# Side-chain requirements of a minibinder against an ESX-1 secretion-associated protein

The target, an ESX-1 secretion-associated protein from Actinomycetes, is represented by: MGTVNVRPESVHEAAQGVDNAGQDWGESTATLTADMGAVGDPYGGDELGTALKEMYEIIGPTALDYFTQTGFCLVETSAAMNQAATAYTTIERDNTEQMRRVQAIMDSLGDV

The starting design is a 92-residue minibinder: SAEFEFLLAVNQSLYAYAASRLIYLIAKGASDKEIEEEFEAIEDARDDVDDLIDEYRERDDVDKEEVEEKAEEWEELKEIAEEQVEKVRDEE

Modelled complex:
């Protein structure tokens, strides 16, 4: 009726989800970086502008490092998951091909 | 543990992203609603990092010295970043 098994398709779907998250993350951080650049120097000399500039100087460099590292981690994780899923699929395909070859041999023997 | 380090990096990146987005939204003149939602996103991301660290503090299968080392580094970043977030909130 129902069994709890790990299926290659389920791993593949999870890997695709991680890959999508990685792509979305990369697009989001690139868009934010471009949007920040397009604003130019909006900080001005008032108290709000000074607070924004100080916040950017503290957070900006750390955020860029985190964005880059996380993007790499997500991509590498997805690749590893896909490699595992591919190994399962390859095994199933090889087994199917072996059965096809056995059947062909048995058919050939019947013709003799 | 590699699992802890990975999850911590992801959650800290979400915090840094949310904080960076606050700067952008204010600088571009976004609506008060958008800015308030971003303050909430920063708080949620901060809480998520705190919750992750607390979860791993309770694990029996992790290097507790590593967890506390990372927690101390996070507290230093959080204190500095939250101070700037509050300055921006007061001026906004």

The site is mostly helical and largely hydrophobic. Binder helix 1 runs from target C73 and L74, past the aromatic W25, Y66 and F67, to M36, L48 and L52. Binder helix 3 lies alongside, meeting target M55, I58 and the acidic E47 and E54.

All structures and outcomes here are computed predictions, and none has been confirmed by experiment. Each candidate mutates the best binder so far, called the template, and is compared with it.

## 1. I23→L/V88→I

The candidate I23→L/V88→I ranks lower than the template. Binder I23 rests against target M36, M55 and Y56, and binder V88 against target A51, L52 and M55. Both mutations preserve hydrophobicity, so shape may matter around M55, but the candidate cannot be placed reliably enough to tell.

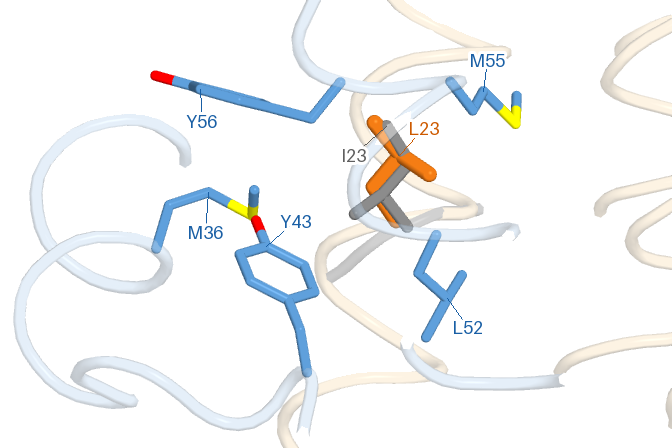
I23→L is overlaid on the template's pose, with the old side chain gray, the new one orange, and target M36, Y43, L52, M55 and Y56 blue. These views use one predicted model apiece and draw its polar contacts as dashes; some don't hold up in repeat predictions, and the text doesn't count them.

## 2. Y17→T/V88→A

With Y17→T/V88→A, the design scores far below the template. The ring of binder Y17 spans target W25, S28, T29, L32 and F67, a reach that threonine lacks, while alanine shortens the side chain facing target M55. No dependable complex emerges, plausibly because both helices give up buried surface.

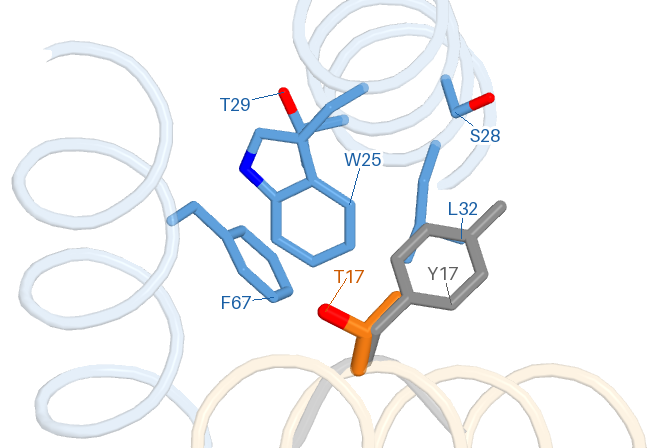
Y17→T is laid onto the template's pose beside target W25, S28, T29, L32 and F67.

## 3. Y24→L/I26→L

Y24→L/I26→L is predicted to diminish binding sharply. In the template, binder Y24 covers target L32, D35, M36 and V39, and binder I26 meets target L48 and L52. Losing the ring seems more disruptive than changing the branching at 26, although the mutations are not separated and the new arrangement is uncertain.

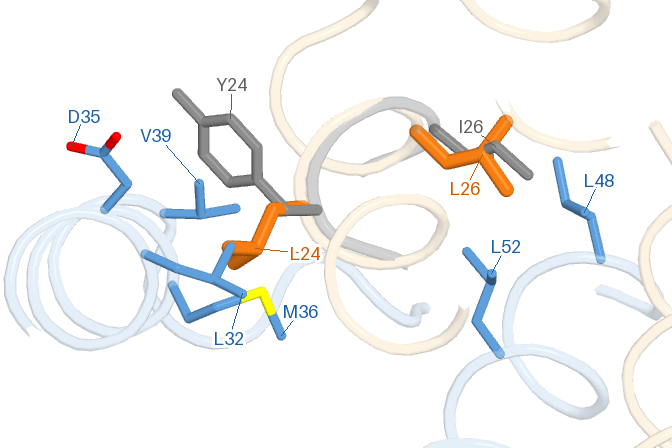
Y24→L and I26→L are superimposed on the template's pose, with target L32, D35, M36, V39, L48 and L52.

## 4. S20→A/Y24→M

The pair S20→A/Y24→M is expected to reduce affinity. Binder S20 only grazes a hydrophobic hollow formed by target L32, M36, I59, A63 and F67, and alanine reaches no farther. Methionine replaces the flat ring at binder 24 with a flexible chain, which may fit less well, though no trustworthy model shows this.

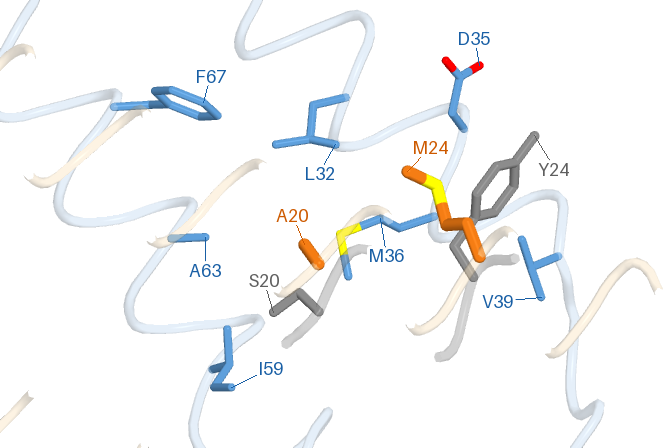
Y24→M and S20→A appear with target L32, D35, M36, V39, I59, A63 and F67.

## 5. I23→K/Y24→V

Combining I23→K/Y24→V gives a candidate that ranks much lower. Lysine brings a charge to a position enclosed by target M36, M55 and Y56, where shedding water would be costly. Valine is also too short to cover the tyrosine's patch. Either could explain why the binder finds no well-defined placement.

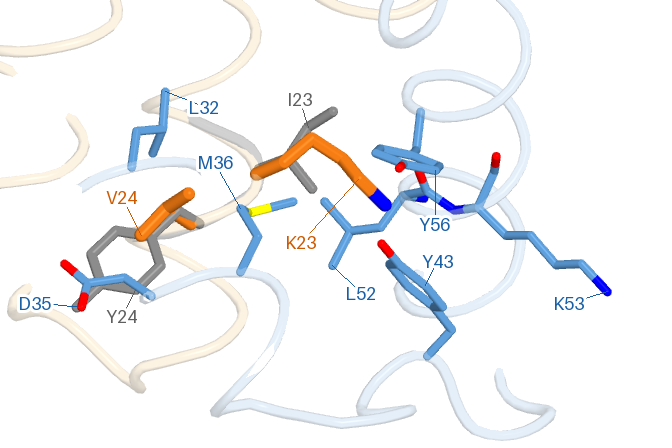
I23→K and Y24→V are overlaid on the template's pose near target L32, D35, M36, Y43, L52 and Y56.

## 6. F6→L/Q12→I

The F6→L/Q12→I candidate is predicted to bind worse. Binder F6 originally touches target C73 and L74, and binder Q12 lies against target Y66. One mutation removes a ring, and the other exchanges a flexible polar chain for a β-branched hydrophobic one. With the new geometry unresolved, neither can be singled out.

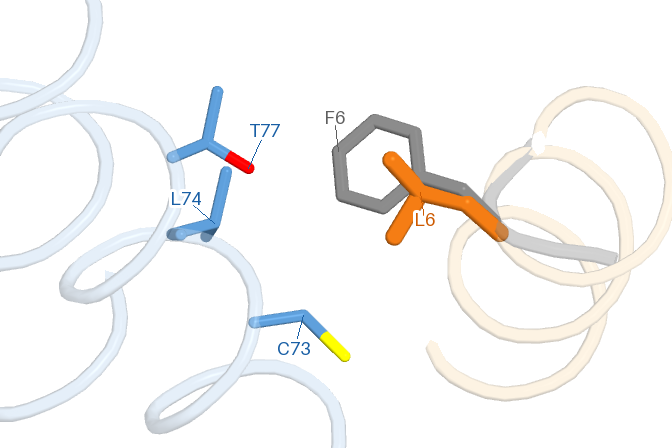
F6→L is placed on the template's pose next to target C73, L74 and T77.

## 7. Y17→H/V85→M

Y17→H/V85→M scores below the template. Histidine keeps a ring at the position facing target W25, L32 and F67, but a smaller and more polar one. Methionine lengthens binder 85 and could crowd its neighbour, target M55. Both explanations are tentative, since the modelled complex is unreliable.

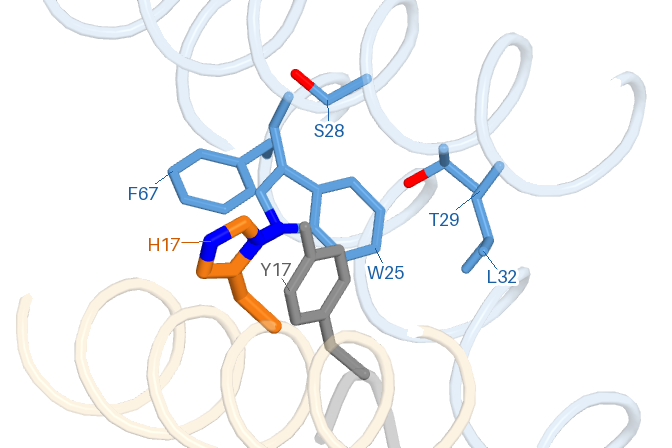
Y17→H is shown among target W25, S28, T29, L32 and F67.

## 8. Y17→V/Q84→N

A lower rank results from Y17→V/Q84→N. Valine is hydrophobic but probably cannot span the surface from target W25 to L32, and asparagine shortens a side chain that leans on target M55 and I58. The new contacts cannot be established, and the starting design remains the template.

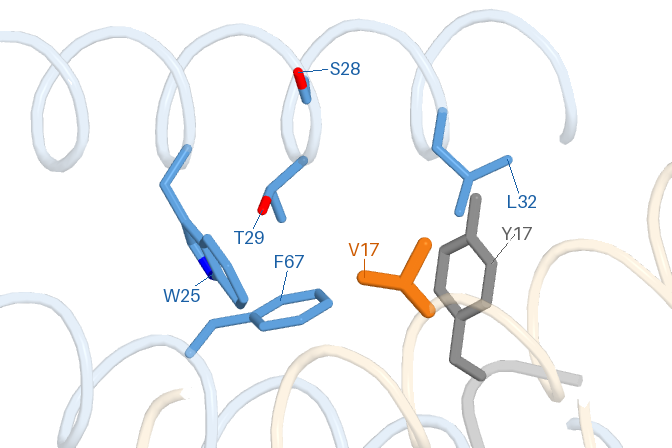
Y17→V is drawn with target W25, S28, T29, L32 and F67.

## 9. A9→L/E91→A

A9→L/E91→A is predicted to boost binding greatly and becomes the template. Binder A9 offers a backbone hydrogen bond to target T70, whereas leucine lies across target Y66, Q69, T70 and C73. Alanine at binder 91 still touches target E47 and L48 but no longer holds a negative charge beside E47. Added burial and relieved repulsion probably both help, outweighing the packing lost between binder S13 and target Y66.

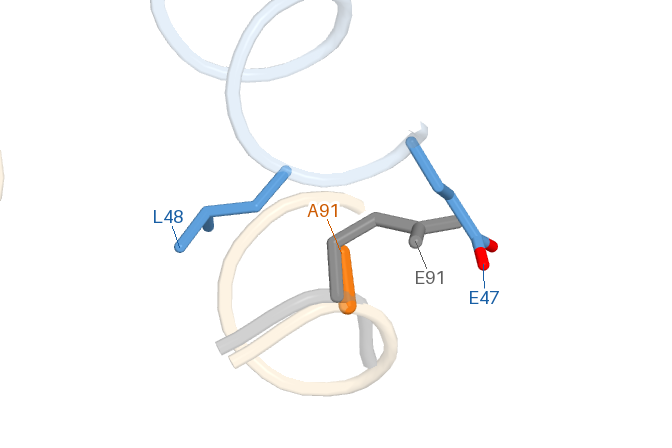
E91→A faces target E47 and L48, with the old binder laid onto the new pose.

## 10. Y24→H/Y56→F

Against the new template, Y24→H/Y56→F ranks far lower. The binder's own Y56, in helix 2, has no persistent target contact, so suspicion falls on position 24, where histidine offers less nonpolar surface to target L32, M36 and V39. The candidate has no credible placement, and an effect on the binder's fold cannot be excluded.

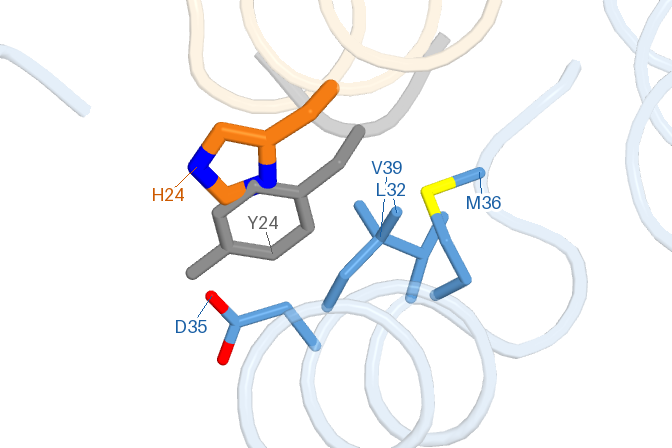
Y24→H appears beside target L32, D35, M36 and V39.

## 11. Y24→W/Q84→N

Y24→W/Q84→N is expected to reduce affinity substantially. Tryptophan may be too bulky for the tyrosine's place between target L32 and V39, while asparagine has less reach toward target E54, M55 and I58. The resulting interface is undetermined, but aromatic character alone may not suffice at binder 24.

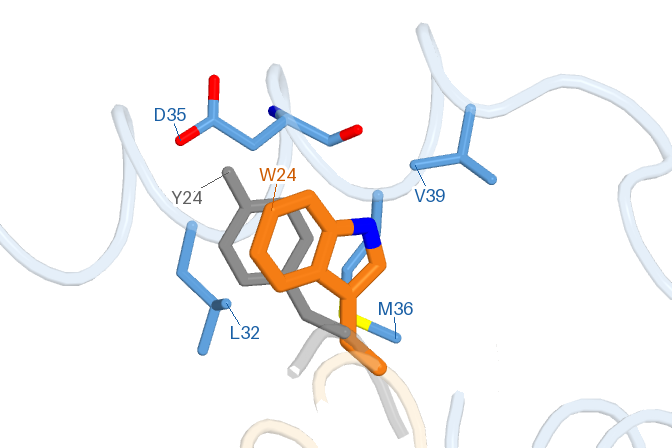
Y24→W is superimposed on the template's pose against target L32, D35, M36 and V39.

## 12. E3→A/S20→L

The candidate E3→A/S20→L scores above the template, and both mutations are carried forward. Leucine extends into the hollow that serine hardly reaches, meeting target M36, Y56, A63 and F67. Binder 3 goes from no lasting contact to a glancing one with target Q98. Filling the hollow is the likelier cause, although it is not tested alone.

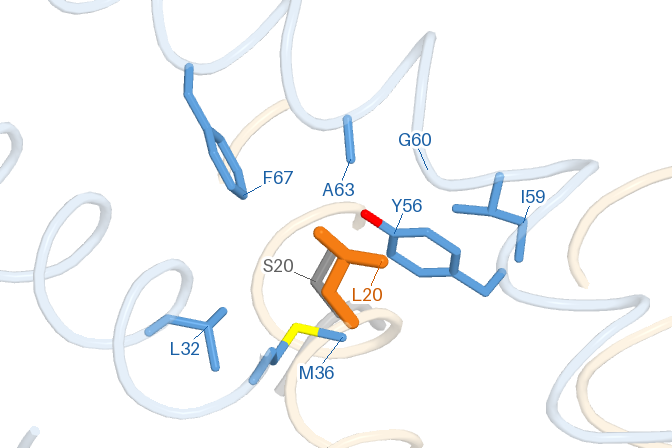
S20→L is surrounded by target L32, M36, Y56, I59, G60, A63 and F67.

## 13. A3→M/Q12→Y

A3→M/Q12→Y ranks about level with the template and is not retained. Methionine reaches target Q98 and M99, tyrosine meets target Y66 just as glutamine does, and binder S13 loses its packing against target T70. These changes may offset one another, or contacts at the helix tip may simply contribute little.

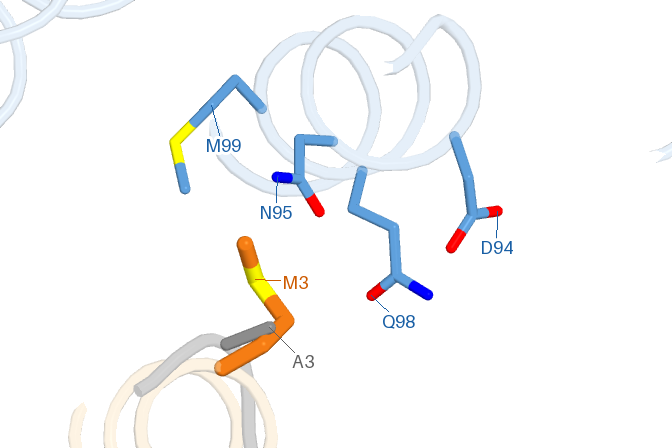
A3→M is shown near target D94, N95, Q98 and M99.

## 14. N11→V/I23→R

With N11→V/I23→R, the design is predicted to bind much worse. Valine firms up a faint contact with target I105. Arginine stays among target M36, L52 and Y56 but loses the isoleucine's contact with M55. As with lysine earlier, a charge in these nonpolar surroundings is the probable liability.

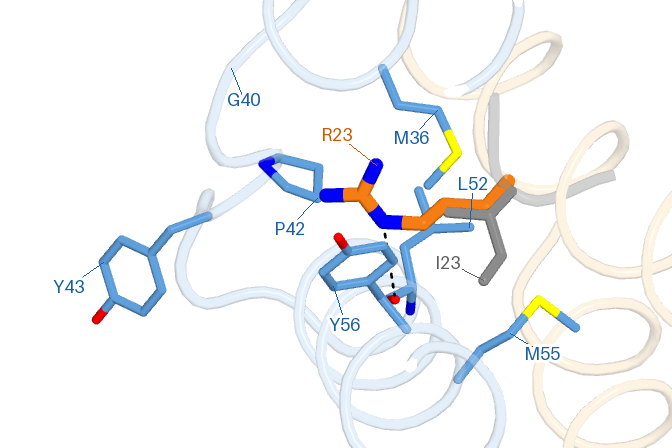
I23→R is drawn among target M36, G40, P42, Y43, L52, M55 and Y56.

## 15. F6→L/A16→L

F6→L/A16→L is expected to enhance affinity and supplies the new template. Binder L6 keeps the ring's contacts with target C73, L74, T77 and V102 and adds M99. Binder L16 covers target T62 and Y66 as well as A63. Nearby, binder L7 and V10 gain target V102 and M106, respectively, while binder S13 loses packing against target T70. Since F6→L also occurs in the lower-ranked candidate 6, the difference presumably lies in its partner mutation or the changed template.

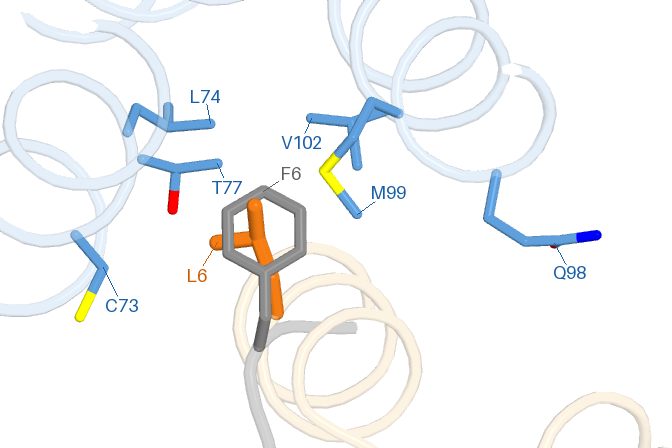
F6→L appears with target C73, L74, T77, Q98, M99 and V102.

## 16. R59→V/A91→N

Predicted binding is essentially unchanged by R59→V/A91→N, so the template stands. Valine removes the salt bridge from binder loop residue R59 to target D94, but binder D61 also ceases to sit near that like charge, which may compensate. Neutral asparagine retains the contacts with target E47 and L48, and binder A81 gains one with target I59.

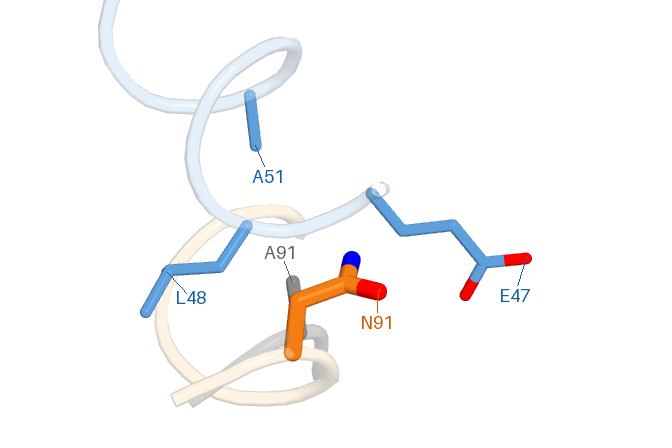
A91→N is shown beside target E47, L48 and A51.

## 17. Y17→L/R59→E

Y17→L/R59→E scores below the template. Leucine holds on to target W25, L32 and F67 but misses S28, T29 and L109, and glutamate forfeits the salt bridge to target D94. Binder L14 gains target W25, while binder L6 and L7 lose target M99 and Q98, respectively. Because candidate 16 tolerates losing the bridge, reduced coverage at 17 is the likelier cause, although the added negative charge may contribute.

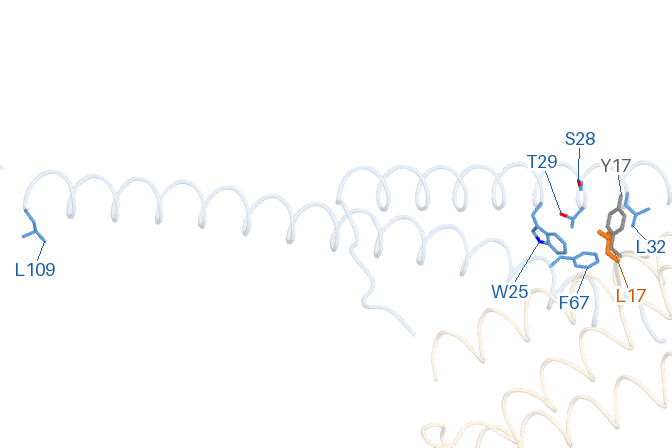
Y17→L is drawn against target W25, S28, T29, L32, F67 and L109.

## The preferred design and its interface

Candidate 15 is the best overall. It carries E3→A/F6→L/A9→L/A16→L/S20→L/E91→A, ranks far higher than the starting design and has a confidently predicted interface.

Its sequence is: SAAFELLLLVNQSLYLYAALRLIYLIAKGASDKEIEEEFEAIEDARDDVDDLIDEYRERDDVDKEEVEEKAEEWEELKEIAEEQVEKVRDAE

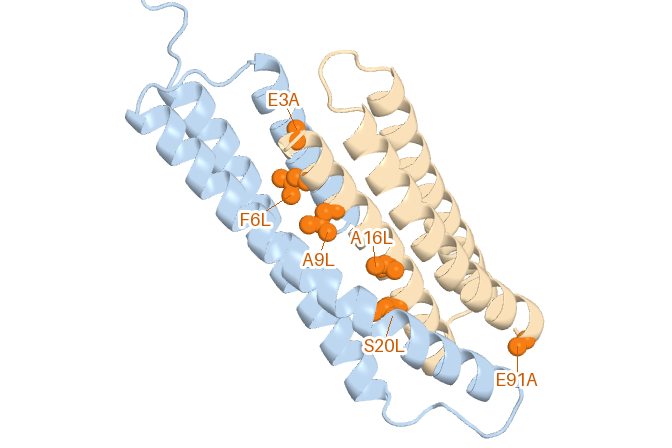
The whole complex shows the target in pale blue and the binder in pale orange, with side chains that differ from the start as orange spheres.

The predictions favor a continuous hydrophobic face on binder helix 1, although paired mutations make each position's share an inference. Leucine suits binder 6 and 9 near target C73, binder 16 against target T62 and Y66, and binder 20 in the hollow by target Y56 and F67. Within this face, binder S13 hydrogen-bonds to target T70 and the backbone of Y66. Tyrosine is preferred at binder 17 and 24, where it covers broad patches on either side of target L32, and isoleucine at binder 23.

On helix 3, the favored design keeps binder Q84 and V88 against target M55, with a neutral residue at binder 91 beside target E47. Salt bridges join binder K87, E55 and R59 to target E54, R101 and D94, respectively, although the last appears dispensable. The predictions argue against a positive charge at binder 23, replacing either interface tyrosine, leaving binder 9, 16 and 20 small, and placing an acidic side chain next to target E47.